Student: What is the target, and where does the binder sit on it?

Tutor: It is an AB hydrolase-1 domain-containing protein from Dactylosporangium, possibly a single domain of it. The site spans helical surfaces, neighboring loops and parts of strands.

Student: The target sequence is: MRTRIVDVDDAELFVTVDGSGPPILLLRQDPELARRLAFWATVVGLDLRGHGQSAARAGAEMSARAMARDALDVMGDLGCERFTVVGHGLGAAVALCLATEYPAAVIRLALVEAAWPAPAPAMPMLVTPETRPAELSRAVLELMGLTGFTDNG

The starting design, a 66-residue minibinder with two helices at the interface, is: SMLEKIMKDLEEIFAKLERQYFAQIDEEFESGKITEEERDEEKEQVKEWLKQLEKSVVEAIEKEAQ

Predicted structure:
């Protein structure tokens, strides 16, 4: 696992990168989930501006749109032009903003701890109350078409 | 506040999502894939689902902000 600070407008963002393969963006740090996904995917963990180990400058815009732009900038810096995004709580709002404002970049969407059921949107979507990493990682991998993976950990 | 800005963004996001789903449903009706009754029922299901999804996302955010 590698860690980075990514400078964006009005913020310094803490980012982790693990694994290789199709990119997944986690809009919060979740080390166990990331470890399970990293066997099959490039897992980018991002602390949103002003949260966790990410800093925001005084007066920085603290909106879902600003945070979505941050996420897009981070993924662009890493060369990940098309990716799955996984959002929980505030991260779910940011993930929705990413998916609606930047549909070319977000190819799959997972909303965790969110209400069910969901009609299918224009992109494949998972909406689940499940937060346990073993069960959630299986659901995310199924969403990505990576079924049949083996947990090597 | 940050929460007020995020709630405003959510209102706009959910309005955009509703328009996108309704456009898709209207296209299915106009192409003959579904009946007028199915179109109206699907639109009502989408409205209810988006309302519940927004409520759950807002509740999750409020929980994290405490």
């Amino acid at each position: 696992m590698r860690t980075r600070i990514v400078d964006v407008d009005d913020a310094e963002l803490f980012v982790t990168v693990d694994g290789s393969g199709p990119p997944i963006l986690l809009l919060r740090q979740d080390p166990e989930l990331a470890r399970r996904l990293a066997f099959w995917a490039t897992v980018v963990g991002l602390d949103l501006r002003g949260h966790g180990q990410s800093a925001a400058r005084a007066g920085a815009e603290m909106s879902a749109r600003a945070m979505a732009r941050d996420a897009l900038d981070v993924m662009g810096d890493l060369g990940c032009e098309r990716f799955t995004v996984v959002g929980h709580g505030l991260g779910a709002a940011v993930a929705l903003c990413l998916a609606t404002e930047y549909p070319a970049a977000v190819i799959r969407l997972a909303l965790v701890e969110a209400a069910w059921p969901a009609p299918a949107p224009a992109m494949p979507m998972l909406v689940t109350p499940e937060t346990r990493p073993a069960e959630l990682s299986r659901a995310v991998l199924e969403l990505m078409g990576l079924t049949g993976f083996t947990d090597n950990g | 506040s940050m929460l007020e800005k995020i709630m405003k963004d959510l209102e706009e996001i959910f309005a955009k999502l509703e328009r996108q789903y309704f456009a898709q449903i209207d296209e299915e009706f106009e192409s003959g894939k579904i009946t007028e009754e199915e179109r109206d029922e699907e639109k009502e299901q989408v409205k209810e689902w988006l309302k519940q999804l927004e409520k759950s996302v807002v509740e999750a955010i409020e929980k994290e902000a405490q």

Tutor: All structures and binding effects here are a model's predictions, not measurements.

Student: What does p.Leu17Met do? The binder's Leu17, in its first helix, rests against the target's Thr100.

Tutor: Predicted binding is essentially unchanged, so the starting design remains the baseline, the best so far. Met17 touches target Leu96 instead. Binder Ile13 picks up Thr100 and Glu101, while binder Lys16 loses its hydrogen bond to the Thr100 backbone. These shifts may cancel out.

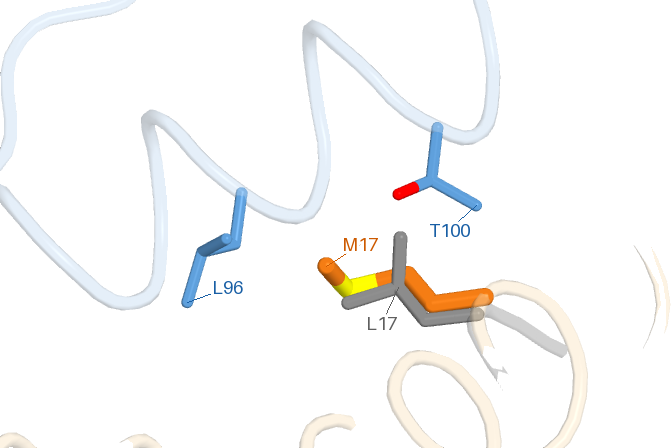
The p.Leu17Met mutation near target Leu96 and Thr100, with the old side chain gray, the new one orange and target residues blue. Only one of the repeated predictions is pictured each time, with dashes for its possible hydrogen bonds; the text counts only contacts that most of the models share.

Student: And p.Ile6Glu? Ile6, in the same helix, lies against the target's Ser63 and Leu90.

Tutor: It is predicted to impair binding, and the baseline stays. The variant has no reliable placement on the target. A carboxylate probably pays a cost for shedding water beside nonpolar Leu90.

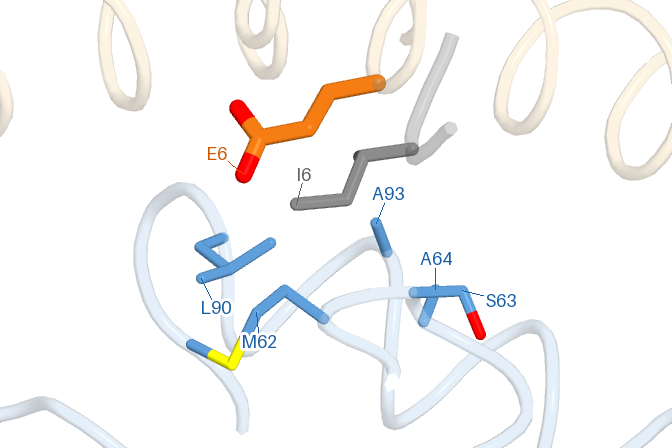
The p.Ile6Glu mutation with target Ser63, Leu90 and Ala93.

Student: What about p.Lys5Trp? The neighboring Lys5 contacts the target's Ser63.

Tutor: The calculation is indifferent, and lysine stays. Trp5 only grazes target Met62, so its large ring apparently finds little to cover. Binder Glu64 also loses a hydrogen bond to target His88 and nears the like-charged Glu113, without an evident net cost.

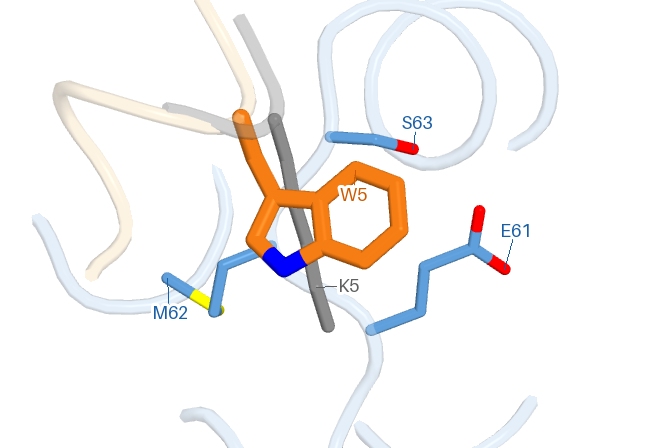
The p.Lys5Trp mutation beside target Glu61, Met62 and Ser63.

Student: Suppose p.Leu10Lys is paired with p.Ile13Phe. In the first helix, Leu10 meets the target's Ala93, and Ile13 its Leu96 and Cys97.

Tutor: Predicted affinity is far lower, and neither is kept. The model cannot dock this variant convincingly. Lysine may bury a charge in a hydrophobic patch, and phenylalanine may crowd it, but their effects cannot be separated.

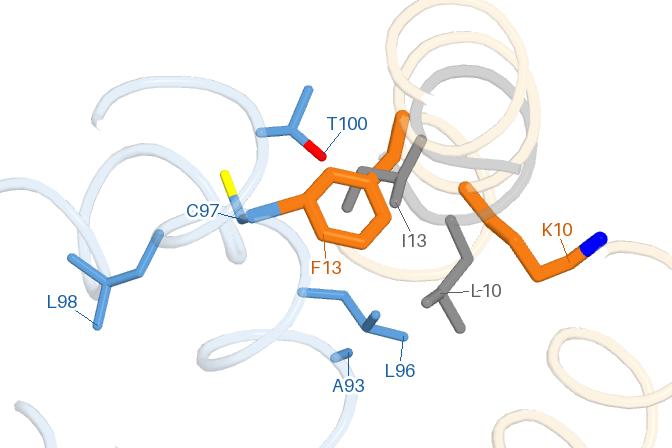
The p.Leu10Lys and p.Ile13Phe mutations facing target Ala93, Leu96 and Cys97.

Student: How does p.Glu12Lys fare? The binder's Glu12 forms a salt bridge with the target's Arg65.

Tutor: Predicted binding holds about level, so the baseline is unchanged. Lys12 has no lasting target contact, and the Glu64 bond to target His88 disappears again. The salt bridge seems dispensable, perhaps because water screens it and lysine can turn away.

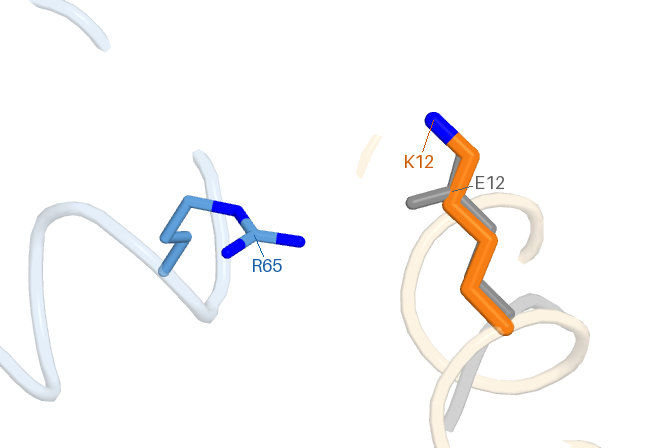
The p.Glu12Lys mutation near target Arg65.

Student: In the second helix, what about p.Ser56Ile with p.Ala65Leu? Ser56 touches the target's Ala114, while the binder's Ala65 has no regular contact.

Tutor: The pair is predicted to boost binding greatly, and both enter the baseline. Ile56 spreads across target Glu113, Ala114 and Ala115, and binder Val57 now reaches Glu113, although Glu64 lets go of target His88. The larger nonpolar side chain plausibly covers this loop better. Leu65 stays off the target but could affect the helix, so neither mutation earns sole credit.

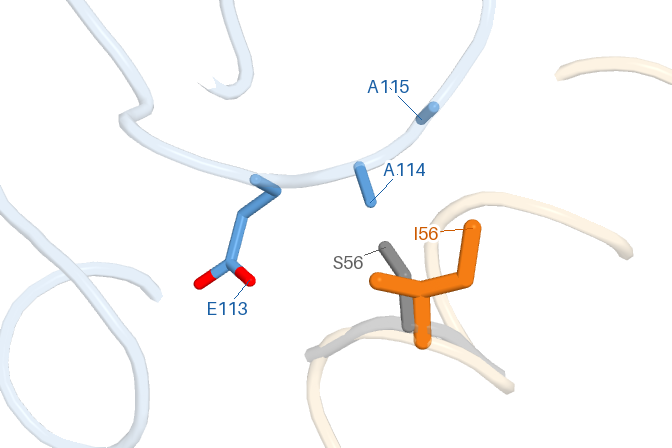
The p.Ser56Ile mutation against target Glu113, Ala114 and Ala115.

Student: What happens with p.Asp9Gln? Asp9, in the first helix, contacts the target's Ala64, hydrogen-bonds to the backbone of Ala64 and Arg65, and forms a salt bridge with Arg65.

Tutor: The calculation strongly disfavors it, so aspartate stays. Gln9 keeps the backbone bonds and adds a bond to target Ser63, but the salt bridge is gone. Elsewhere, binder Met2 leaves target His51 and binder Trp49 reaches target Val127. The likely lesson is that a short, negative side chain suits this spot, where backbone amides and an arginine come together.

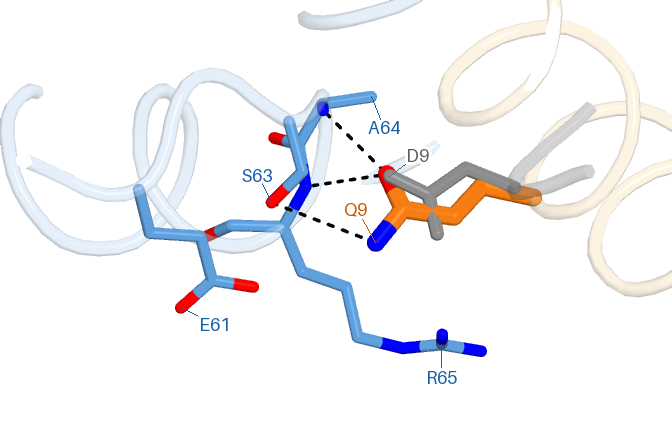
The p.Asp9Gln mutation with target Ser63, Ala64 and Arg65.

Student: And p.Met2Pro with p.Lys5Gly? Met2 lies against the target's His51 and Met62, and in this baseline Lys5 forms a salt bridge with its Glu61.

Tutor: Predicted binding is much weaker, and both are dropped. No dependable complex emerges. The pair removes long contacting side chains, and glycine may loosen the start of the helix, though the responsibility could lie with either mutation.

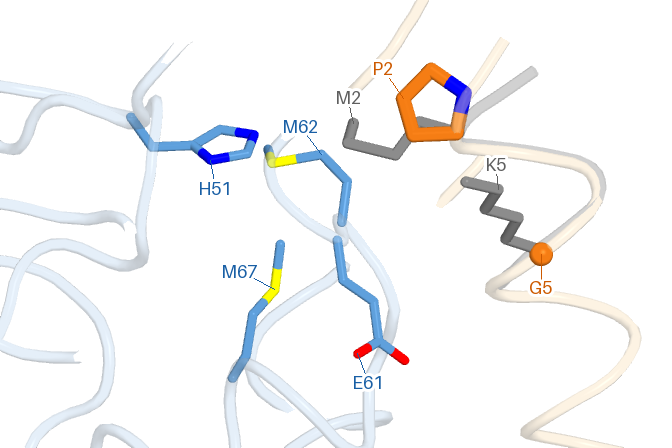
The p.Met2Pro and p.Lys5Gly mutations near target His51, Glu61 and Met62.

Student: What of p.Gln45Asp with p.Glu64Asp, both in the second helix? Gln45 brushes the target's Pro119, while Glu64 rests on its Gly89 and hydrogen-bonds to the Leu90 backbone.

Tutor: Together they are predicted to diminish binding sharply, so the baseline stands. The binder's position becomes uncertain. Asp64 may be too short for the backbone bond, but this pair alone cannot establish that.

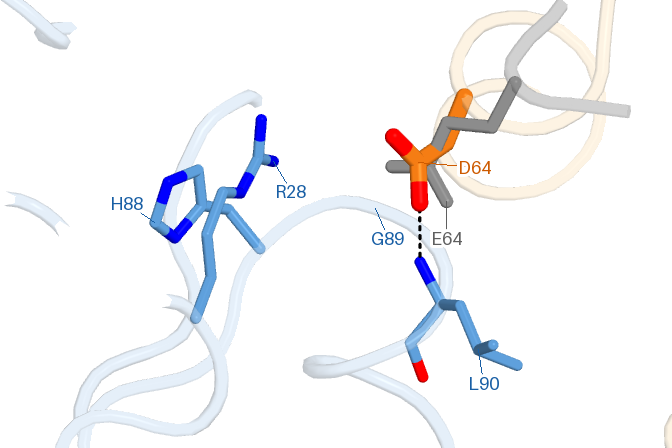
The p.Glu64Asp mutation with target His88, Gly89 and Leu90.

Student: What does p.Gln45Ala do, given that light touch on the target's Pro119?

Tutor: Predicted affinity hardly moves, and glutamine stays. Ala45 has no consistent target contact, which suggests that the glutamine contributes little, though an aspartate there need not be harmless.

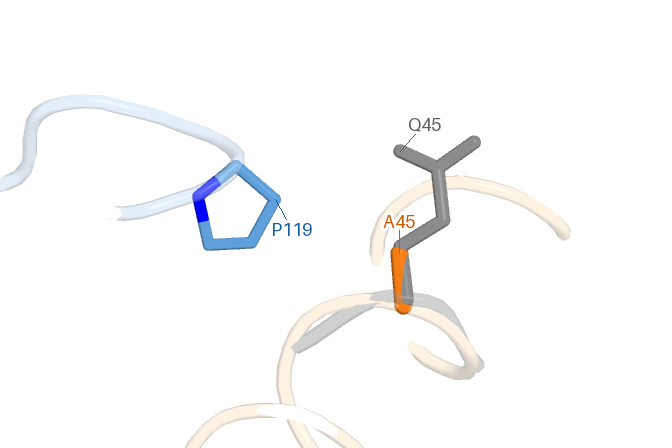
The p.Gln45Ala mutation near target Pro119.

Student: What about p.Leu17Met on the present baseline? Leu17 still rests on the target's Thr100.

Tutor: This time it is predicted to improve binding, and Met17 joins Ile56 and Leu65 in the baseline. It touches both target Leu96 and Thr100, while binder Ile13 gains target Glu101. Earlier, methionine traded one contact for the other. Its flexible chain may help only when the binder sits so that it can reach both.

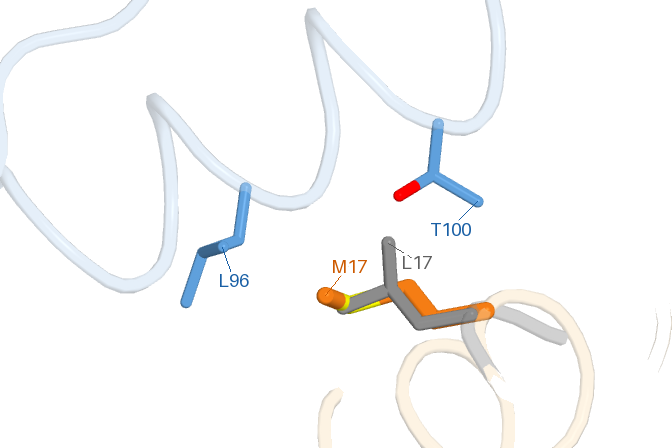
The p.Leu17Met mutation with target Leu96 and Thr100.

Student: And p.Met2Glu with p.Glu64Asp? Met2 still contacts the target's His51 and Met62, and Glu64 its Gly89 and the Leu90 backbone.

Tutor: Predicted affinity is much lower, and neither is adopted. The model finds no trustworthy arrangement. Glu2 may suit a methionine neighbor poorly, but Asp64 confounds the comparison.

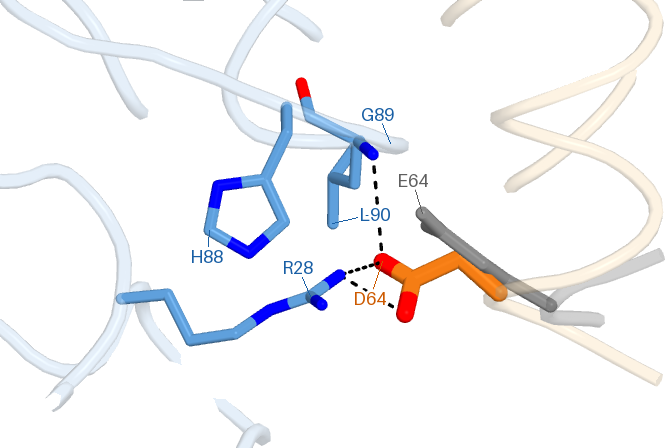
The p.Glu64Asp mutation beside target Arg28, His88, Gly89 and Leu90.

Student: How about p.Glu12Lys with p.Glu64Asp? Glu12 leans on the target's Arg65 and forms its salt bridge, while Glu64 holds the Gly89 and Leu90 loop.

Tutor: This variant is heavily disfavored by the calculation, leaving the baseline as it is. Its binding mode is unresolved. Since p.Glu12Lys alone made little difference on the starting design, suspicion falls on Asp64.

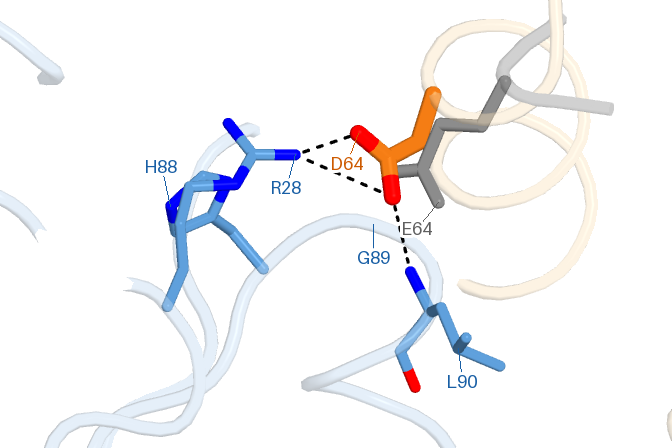
The p.Glu64Asp mutation near target His88, Gly89 and Leu90.

Student: What comes of p.Met2Tyr with p.Val57Ala? Met2 meets the target's His51 and Met62, and Val57, in the second helix, its Ala92, Ala93 and Glu113.

Tutor: They are predicted to impair binding severely, and both are discarded. There is no credible docked structure to inspect. Alanine could leave a gap, or the rigid tyrosine could fit badly where methionine bends.

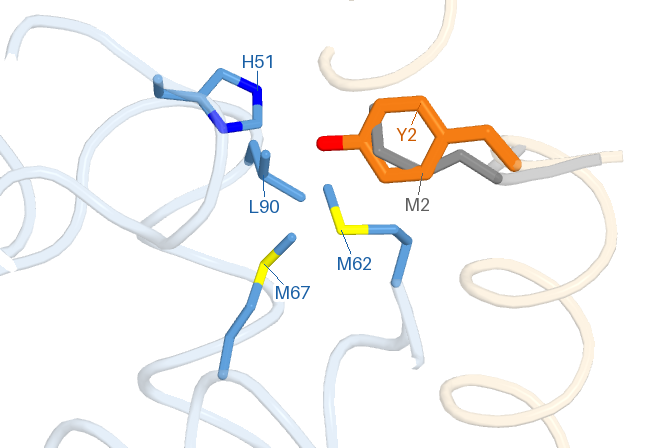
The p.Met2Tyr mutation with target His51, Met62, Met67 and Leu90.

Student: And p.Glu64Asp alone? Glu64 still lies on the target's Gly89 and bonds to the Leu90 backbone.

Tutor: Predicted binding is far weaker, so glutamate stays. Again the binder has no well-defined placement. The charge is the same and the chain just one methylene shorter, so reach probably matters, though aspartate also favors helices less. This mutation could by itself explain the losses in the pairs containing it, leaving its partners' effects open.

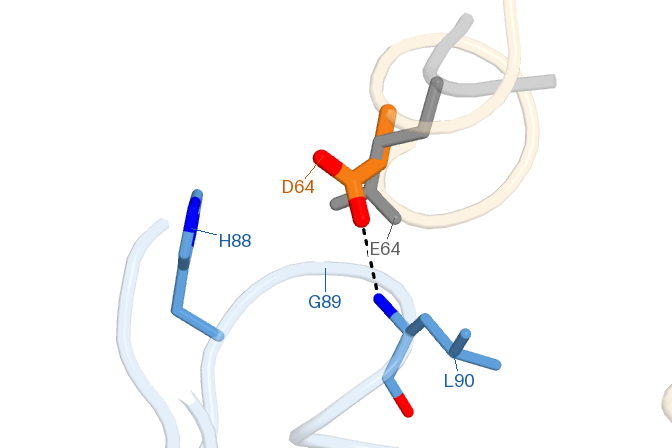
The p.Glu64Asp mutation facing target His88, Gly89 and Leu90.

Student: What does p.Gln52Glu do? Gln52, in the second helix, contacts the target's Ala115 and Trp116.

Tutor: The calculation rates it about the same, and it is not carried forward. Glu52 keeps those contacts and adds a hydrogen bond to the Trp116 backbone. The cost of drawing a charge out of water may offset that bond.

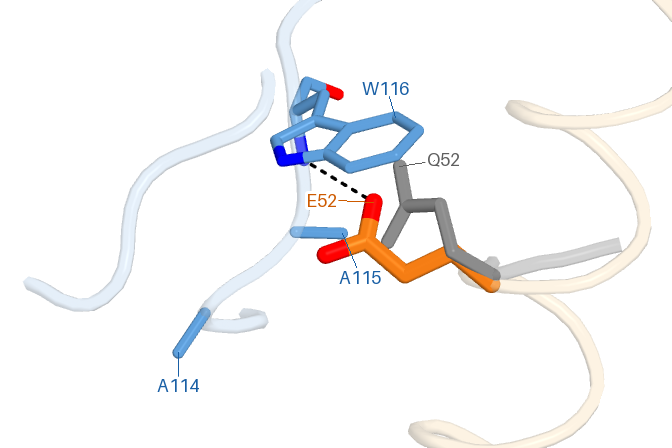
The p.Gln52Glu mutation with target Ala114, Ala115 and Trp116.

Student: Which design is best overall?

Tutor: The one carrying p.Leu17Met, p.Ser56Ile and p.Ala65Leu. Its predicted binding is far stronger than the starting design's, and its interface is modelled with confidence.

Its sequence is: SMLEKIMKDLEEIFAKMERQYFAQIDEEFESGKITEEERDEEKEQVKEWLKQLEKIVVEAIEKELQ

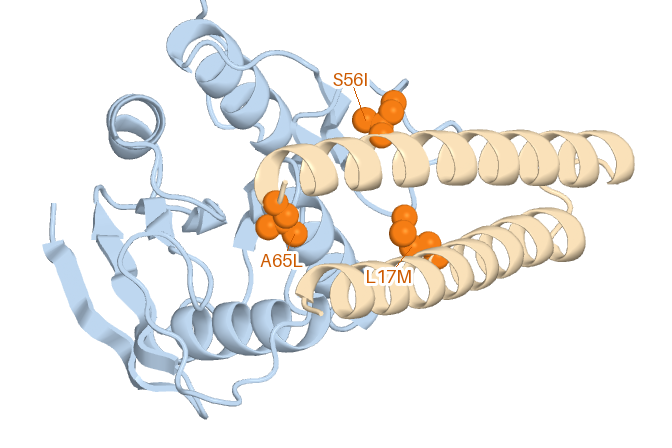
The final complex, with the target pale blue, the binder pale orange and the side chains that differ from the start as orange spheres.

Student: So what does this target want from a binder?

Tutor: The predictions favor a nonpolar face held by well-placed acidic side chains. Binder Ile6, Leu10, Ile13, Met17 and Val57 cover the target's surface from Leu90 to Thr100. Ile56 covers the loop around Glu113 and Ala115, though its predicted benefit comes only paired with Leu65. Trp49 lies along target Trp116 to Pro119, but no variant tests it.

For the polar contacts, they favor a short, charged aspartate at binder position 9, against target Ala64 and Arg65, and the longer glutamate at 64, reaching the Leu90 backbone. Binder positions 5, 12, 45 and 52 each tolerate a single substitution without gain.

The calculations argue against glutamate at 6, glutamine at 9 and aspartate at 64. With less certainty, since these mutations come in pairs, they discourage a charge at 10, extra bulk at 13, shrinking Val57, replacing Met2 and placing glycine at 5.